The target is a bacterial protein from Pseudomonadota, annotated as a phosphonate transporter, and this sequence may be just one domain of it.

Target: MSDVERDALPFGIVGFPADTTVQVYNATEARLSGLDRASVMGVPFFEAVAQCMNNFMVAQRFEEEPEIDDIVPYVLTLRMRPTKVRLRLLASPETARRYVLIER

Our starting point is an 89-residue minibinder: MDEKVIEKAVRKLVPGKYFEFVKRLIIKLVRAGQVTPRNLEYFVKLLREFLKRGYSKERIERIVDLIAEVAKKPLKKLFKRRGLKYNDN

Predicted complex (target, then binder):
């Protein structure tokens, strides 16, 4: 799926390899999070962008589970705005890139 | 997580008059699995910023409760609230 196709989706998409540095951050997520795509690309996602997910419920699952497809209710605290969302966590041993889909 | 680790972070970052309030809420978030050593300072700073912006203690407690309890809600109910169907993968 291209960046153009990802940017057309009604939900946020964040993609990163095992080291968590952001490779994908679609226009929907940038608009809804209020964080510029340019400022997020190449940045460690859980350590520097979304610390509210840097726990056993999200970040550590990507470290421990080779295959994930799970929908998790969550509260984002980005920019001090507590927001109820649904996270879809995606990982596969067949691909290097993992994803967090964010539906508000 | 050792309560002493929590106390040290809160004392470092939060005015003393709010120490017990913030410590209690961080403990709640630790018990809910939301706070770990990796994000402890982030959450302590988050609560500090709410206080600096003038949020009441009652408002901050409601936010913390929202965060702590989100994973306890039945997945089916959350799907309906957000317009998503129950996932039967």
């Amino acid at each position: 799926m291209s960046d153009v196709e990802r940017d057309a989706l009604p939900f946020g998409i964040v993609g990163f390899p095992a080291d968590t540095t952001v490779q994908v951050y679609n226009a929907t997520e940038a608009r809804l999070s209020g964080l510029d795509r340019a400022s997020v690309m190449g940045v460690p996602f859980f350590e520097a962008v979304a610390q509210c997910m840097n726990n056993f419920m999200v970040a550590q699952r990507f470290e421990e589970e080779p295959e994930i497809d799970d929908i998790v209710p969550y509260v984002l605290t980005l920019r001090m705005r507590p927001t109820k969302v649904r996270l879809r966590l995606l990982a596969s041993p067949e691909t290097a890139r993992r994803y967090v889909l964010i539906e508000r | 997580m050792d309560e002493k680790v929590i106390e040290k972070a809160v004392r470092k970052l939060v005015p003393g008059k709010y120490f017990e309030f913030v410590k209690r809420l961080i403990i709640k978030l630790v018990r809910a699995g939301q706070v770990t050593p990796r994000n402890l300072e982030y959450f302590v700073k988050l609560l500090r910023e709410f206080l600096k912006r003038g949020y009441s203690k009652e408002r901050i407690e409601r936010i913390v409760d929202l965060i702590a309890e989100v994973a306890k809600k039945p997945l089916k109910k959350l799907f309906k609230r957000r317009g998503l169907k129950y996932n039967d993968n």

The site runs from a polar patch around the target's Q51, N54 and N55, across a strand carrying P73 to V75, to a loop bearing M80 and P82. The binder meets it mainly with a loop (Q34 to N39) and its third and fourth helices. Every structure and every change in binding here is computed, not measured. Mutations are always in the binder, and each design is compared with the best so far, the working design.

## Design 1

Computed for R38N, Y42L, F43M and L78K: much weaker binding. The model cannot place this variant reliably, so we have only the old contacts. Binder R38 forms a salt bridge with the target's E63, Y42 hydrogen-bonds to target T77, and F43 rests on target C52. Asparagine lacks the charge and leucine the hydroxyl, which may matter, but we cannot separate the mutations.

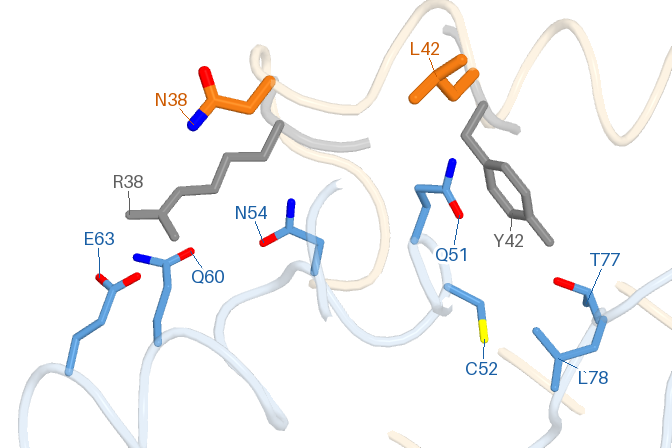
Y42L and R38N overlaid on the earlier pose near target Q51, E63 and T77, with old side chains gray, new ones orange and target residues blue. Throughout, dashed lines are the polar contacts of just the one model drawn; some don't hold up in repeat predictions, and the text doesn't count them.

## Design 2

Once E49L, A71G, L78V and R82V are made, the binder is predicted to grip far more loosely. No dependable pose emerges. In the working design, E49 lies against the target's M80 and A71 against its M57, while L78 and R82 make little contact. Glycine could both remove a contact and loosen helix 4.

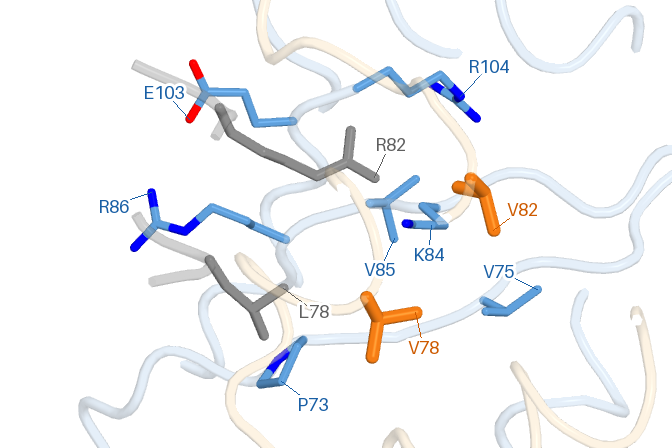
R82V and L78V overlaid on the earlier pose, with target P73, K84 and R86.

## Design 3

Incorporating E49F and A71W is expected to reduce affinity sharply, and again the placement is uncertain. Both put large rings where smaller side chains meet the target's M80 and M57. Perhaps alanine's place beside M57 is too snug for tryptophan.

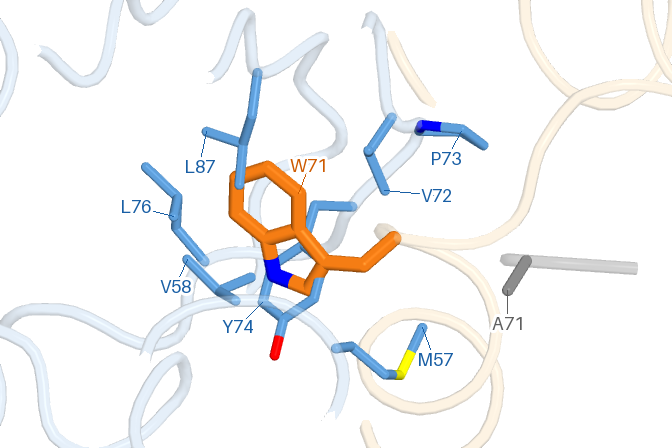
A71W overlaid on the earlier pose, with target M57, V72 and Y74.

## Design 4

Relative to the working design, I67W with L78W seems to strongly disfavor complex formation in the model. Binder I67 sits against the target's V75, and L78 only grazes target P73. The added bulk may not fit, though without a trustworthy pose that is a guess.

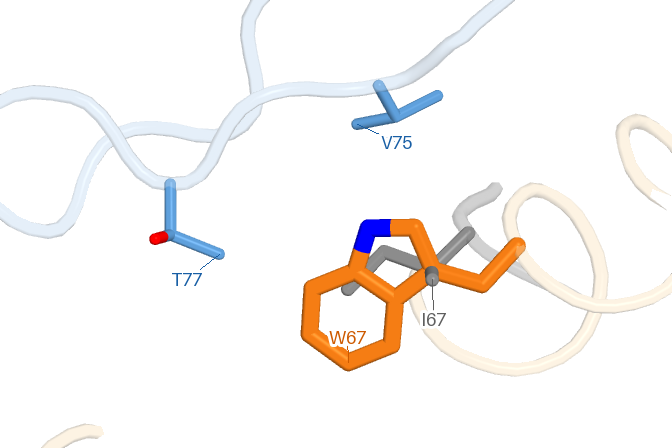
I67W, with target V75 and T77.

## Design 5

So, the E49N and N89Y variant versus the working design: the variant is predicted to bind tighter. N49 keeps the contact with target M80. The binder's last residue, previously unengaged, now lies as a tyrosine against the target's F11, I13, L90, Y99 and L101, and its backbone hydrogen-bonds to target R6. Binder Y86 also reaches target S92. Covering a hydrophobic patch plausibly helps, but so might losing the charge at 49. Both mutations are carried forward.

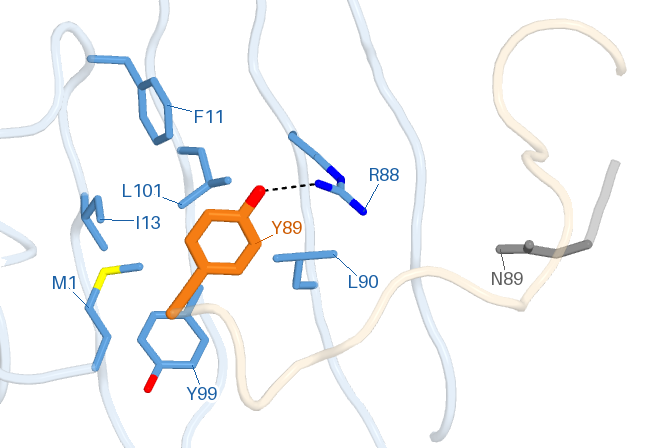
N89Y, with the old binder overlaid on the new pose beside target F11, I13, L90, Y99 and L101.

## Design 6

Computed for L46H, L66Y, V70I and L84D: much weaker binding. H46 gains a hydrogen bond to the target's T77 backbone, and D84 a salt bridge to its R88. But I70 loses valine's hold on target P73 to V75, Y66 leaves target V75, and binder F50 leaves target P82. New polar bonds apparently cannot make up for the lost packing.

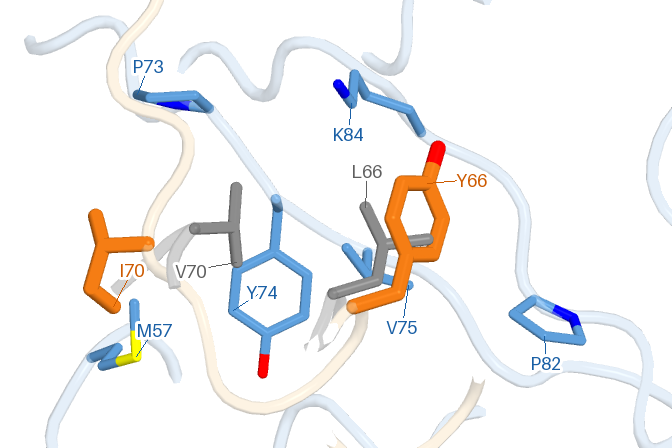
V70I and L66Y, with target P73, Y74, V75 and K84.

## Design 7

Once T36S and K77Q are made, the predicted grip is far looser. Serine keeps threonine's hydrogen bond to the target's N54 backbone but, a methyl group short, loses target F56. Position 77 only brushes target I71 either way. The missing methyl is a suspect, though it seems little for so large a drop.

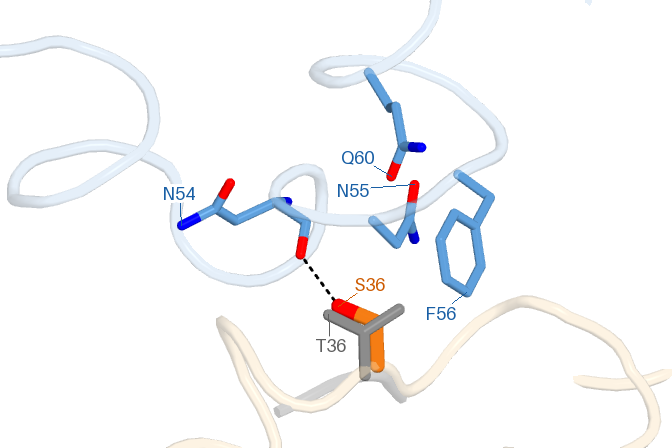
T36S, with target N54, N55 and F56.

## Design 8

Incorporating T36Y and R82Y greatly reduces predicted affinity. Y36 touches the target's N54 to F56 but loses the backbone hydrogen bond, and binder R38 leaves target Q60. Y82 gains contacts with target R88 and E103, to no net benefit. Threonine may suit position 36 because it offers both a short hydroxyl and a methyl.

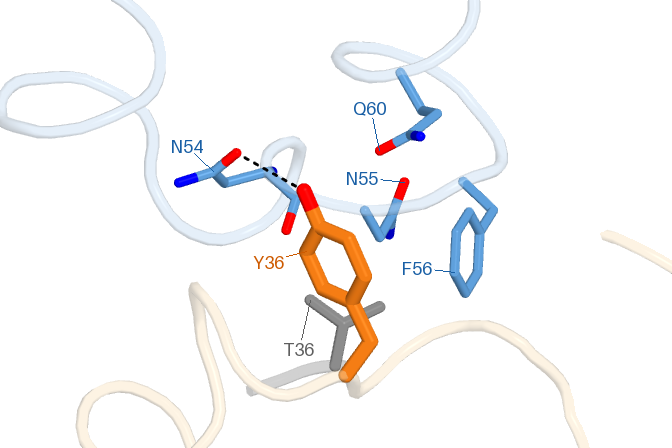
T36Y, with target N54, N55, F56 and Q60.

## Design 9

Relative to the working design, R53G, L66V, K77R and R82W are predicted to disfavor the complex heavily. G53 gives up arginine's contact with target M80, and the shorter V66 hardly reaches target V75 and K84. Neither R77 nor W82 finds a steady partner, so the likely cost is lost packing with nothing in return.

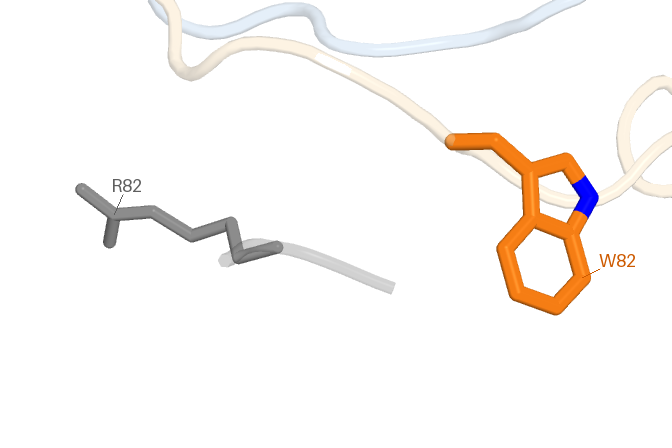
R82W, with the old binder overlaid on the new pose and no target residue close enough to draw.

## Design 10

So, A32F with Y86F versus the working design: the variant is expected to bind more weakly. Position 32 skims target M57 before and after. F86 keeps tyrosine's contacts with target L90 to S92 and adds T95 and Y99. These contacts do not explain the decline.

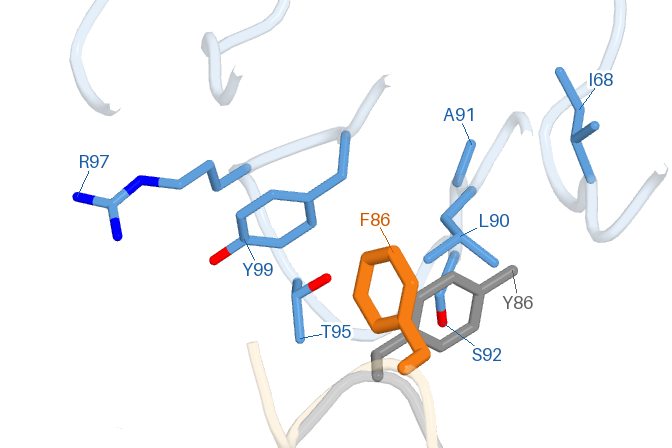
Y86F, with target L90, A91, S92, T95 and Y99.

## Design 11

Computed for G33R, F50T, K73Y and F79L: far weaker binding. The binder shifts. T50 trades the target's M80 and P82 for F56, Y73 meets target K84, and L79 settles against target F11, L87 and L101. Meanwhile binder Q34 and T36 lose their original hydrogen bonds, which suggests the new contacts are a poor exchange for the loop's anchorage.

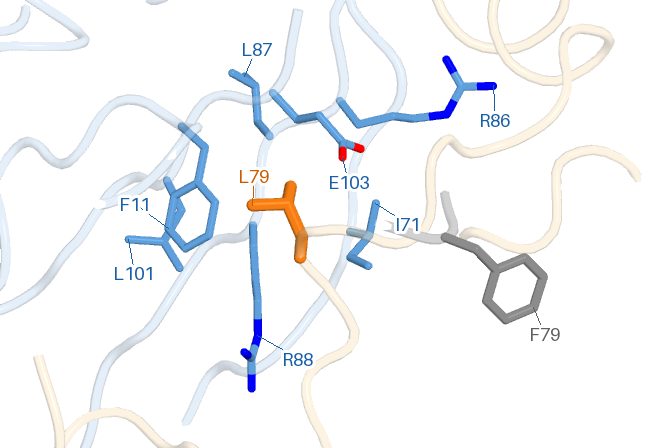
F79L, with the old binder overlaid on the new pose beside target F11, L87 and L101.

## Design 12

Once I63W and K80H are made, the modelled grip loosens greatly. W63 touches the target's P82 just as isoleucine does, and H80 loses only a glancing contact with target I71. The contacts offer no clear reason for the drop.

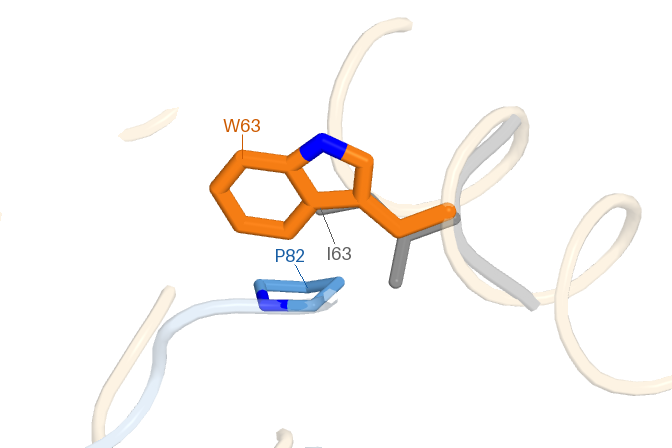
I63W, with target P82.

## Design 13

Incorporating E20G, F50Y, P74E and R82K boosts predicted affinity. Y50 stays against the target's M80 and adds a hydrogen bond to its backbone, which phenylalanine's side chain cannot make, though it leaves P82. Unlike the proline, E74 lies against target M57 and V72, despite the like charge of target D70 nearby. G20 and K82 make little or no contact.

The pose shifts too, and the tail's Y86 and Y89 let go of the target. The new hydrogen bond and the removal of a proline from helix 4 are both plausible contributors, but neither is isolated. All four mutations join the working design.

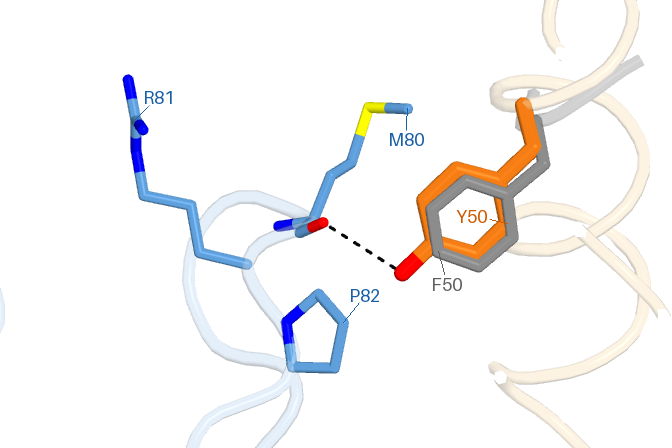
F50Y, with target M80, R81 and P82.

## Design 14

Relative to the working design, Y42V, L75V, K77R and L78Q seem to strongly disfavor the modelled complex, leaving no reliable pose. Binder Y42 spans the target's Q51, C52 and T77, and L75 meets its M57; the other two have no steady contact. As in design 1, losing tyrosine's ring and hydroxyl is a likely cost.

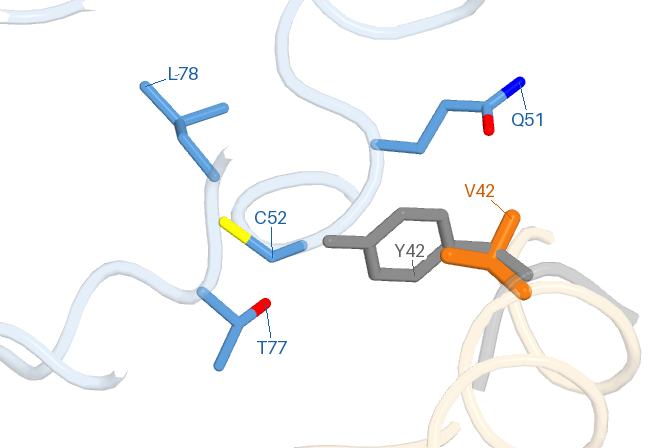
Y42V, with target Q51, C52 and T77.

## Design 15

So, F43L with L66I versus the working design: the variant is predicted to bind far more weakly, and its position is uncertain. Binder F43 covers the target's C52, and L66 its V75 and K84. Both replacements stay hydrophobic, which suggests that shape matters at one or both positions.

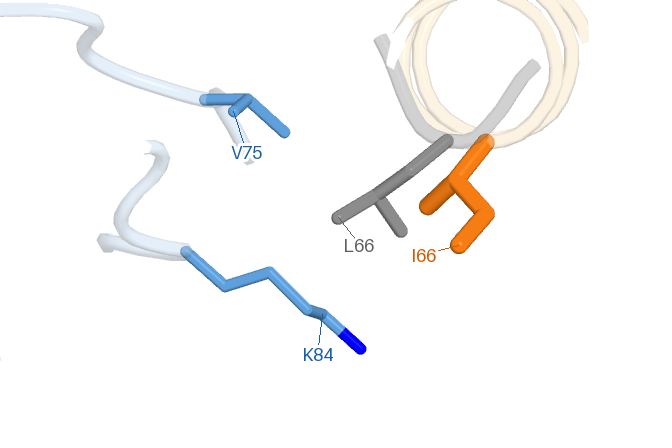
L66I overlaid on the earlier pose, with target V75 and K84.

## Design 16

Computed for R62E and Y89N: essentially unaltered binding. Neither position has a steady target contact before or after. Whatever Y89 offered in design 5, it appears dispensable in the shifted pose. The working design stays as it is.

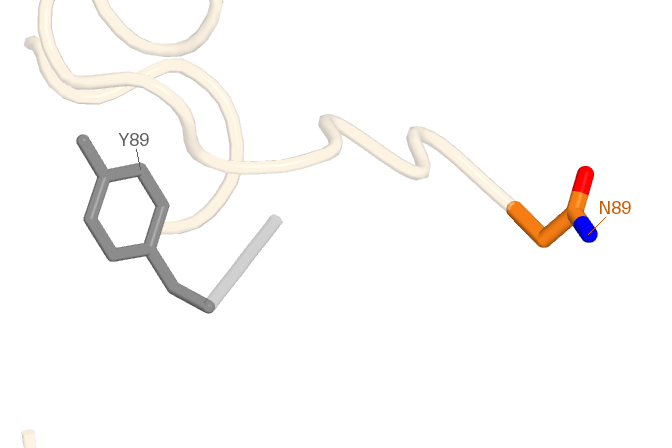
Y89N, with the old binder overlaid on the new pose and no target residue close enough to draw.

## Design 17

Once E74N and Y86F are made, the binder is expected to grip about as tightly as before. N74 keeps target M57, loses V72, sheds the like charge near D70 and hydrogen-bonds to the target's P73 backbone. These changes may cancel. Position 86 is unengaged either way, and neither mutation is kept.

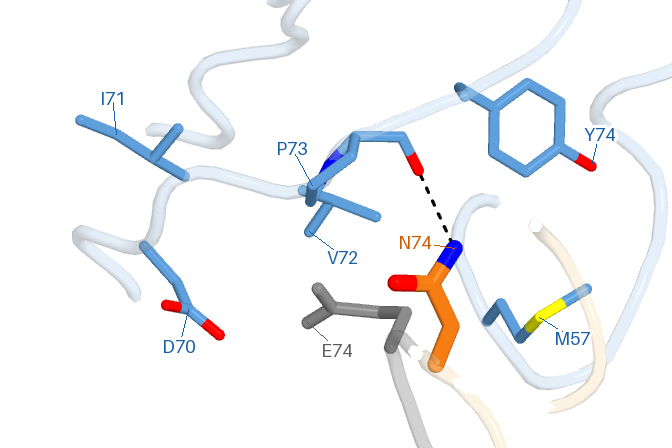
E74N, with target M57, D70, V72 and P73.

## Design 18

Incorporating N39Q, Y50L, V70T and A71D cuts predicted affinity sharply, with no convincing pose. In the working design, N39 hydrogen-bonds to the target's backbone at Q51 and N54, and Y50 does so at M80. V70 and A71 make nonpolar contacts with the target's strand and M57. Disturbing those bonds or burying polar groups could each be costly.

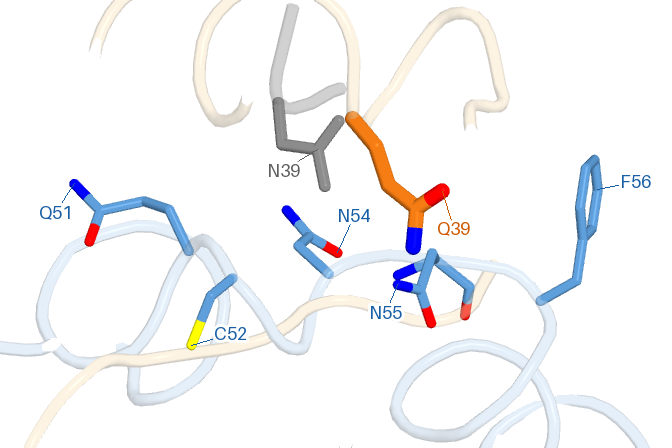
N39Q overlaid on the earlier pose, with target Q51, N54 and N55.

## What the target wants

The best overall is design 13, carrying E20G, E49N, F50Y, P74E, R82K and N89Y. It is predicted to bind far better than the start, with a confidently modelled interface.

Its sequence: MDEKVIEKAVRKLVPGKYFGFVKRLIIKLVRAGQVTPRNLEYFVKLLRNYLKRGYSKERIERIVDLIAEVAKKELKKLFKRKGLKYNDY

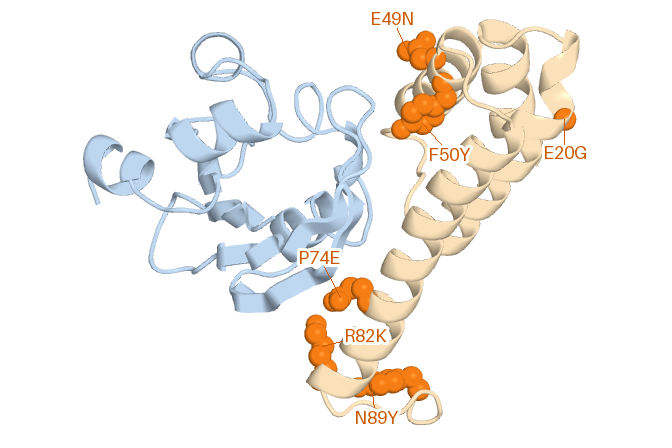
The whole final complex, with the target pale blue, the binder pale orange and side chains that differ from the start as orange spheres.

Because the mutations come in groups, single-position lessons are inferences. The predictions favor a polar binder loop: Q34, T36 and N39 hydrogen-bonding around the target's Q51 to N55, and R38 pairing with its E63. On helix 3 they favor aromatics, with Y42 bonding to target T77, F43 over target C52, and Y50 joining L46, N49 and R53 around target M80.

On helix 4 they favor modest, closely fitting hydrophobes: L66, I67 and V70 along target V75, I63 at target P82, and A71 and L75 at target M57. Binder R81 adds a salt bridge to target D70. Position 74 accepts glutamate or asparagine, and the tail appears tolerant in the final pose.

The predictions argue against crowding helix 4 with tryptophan, putting polar groups at its hydrophobic contacts, or trading the central contacts for peripheral ones. At those central positions, even conservative swaps deserve caution.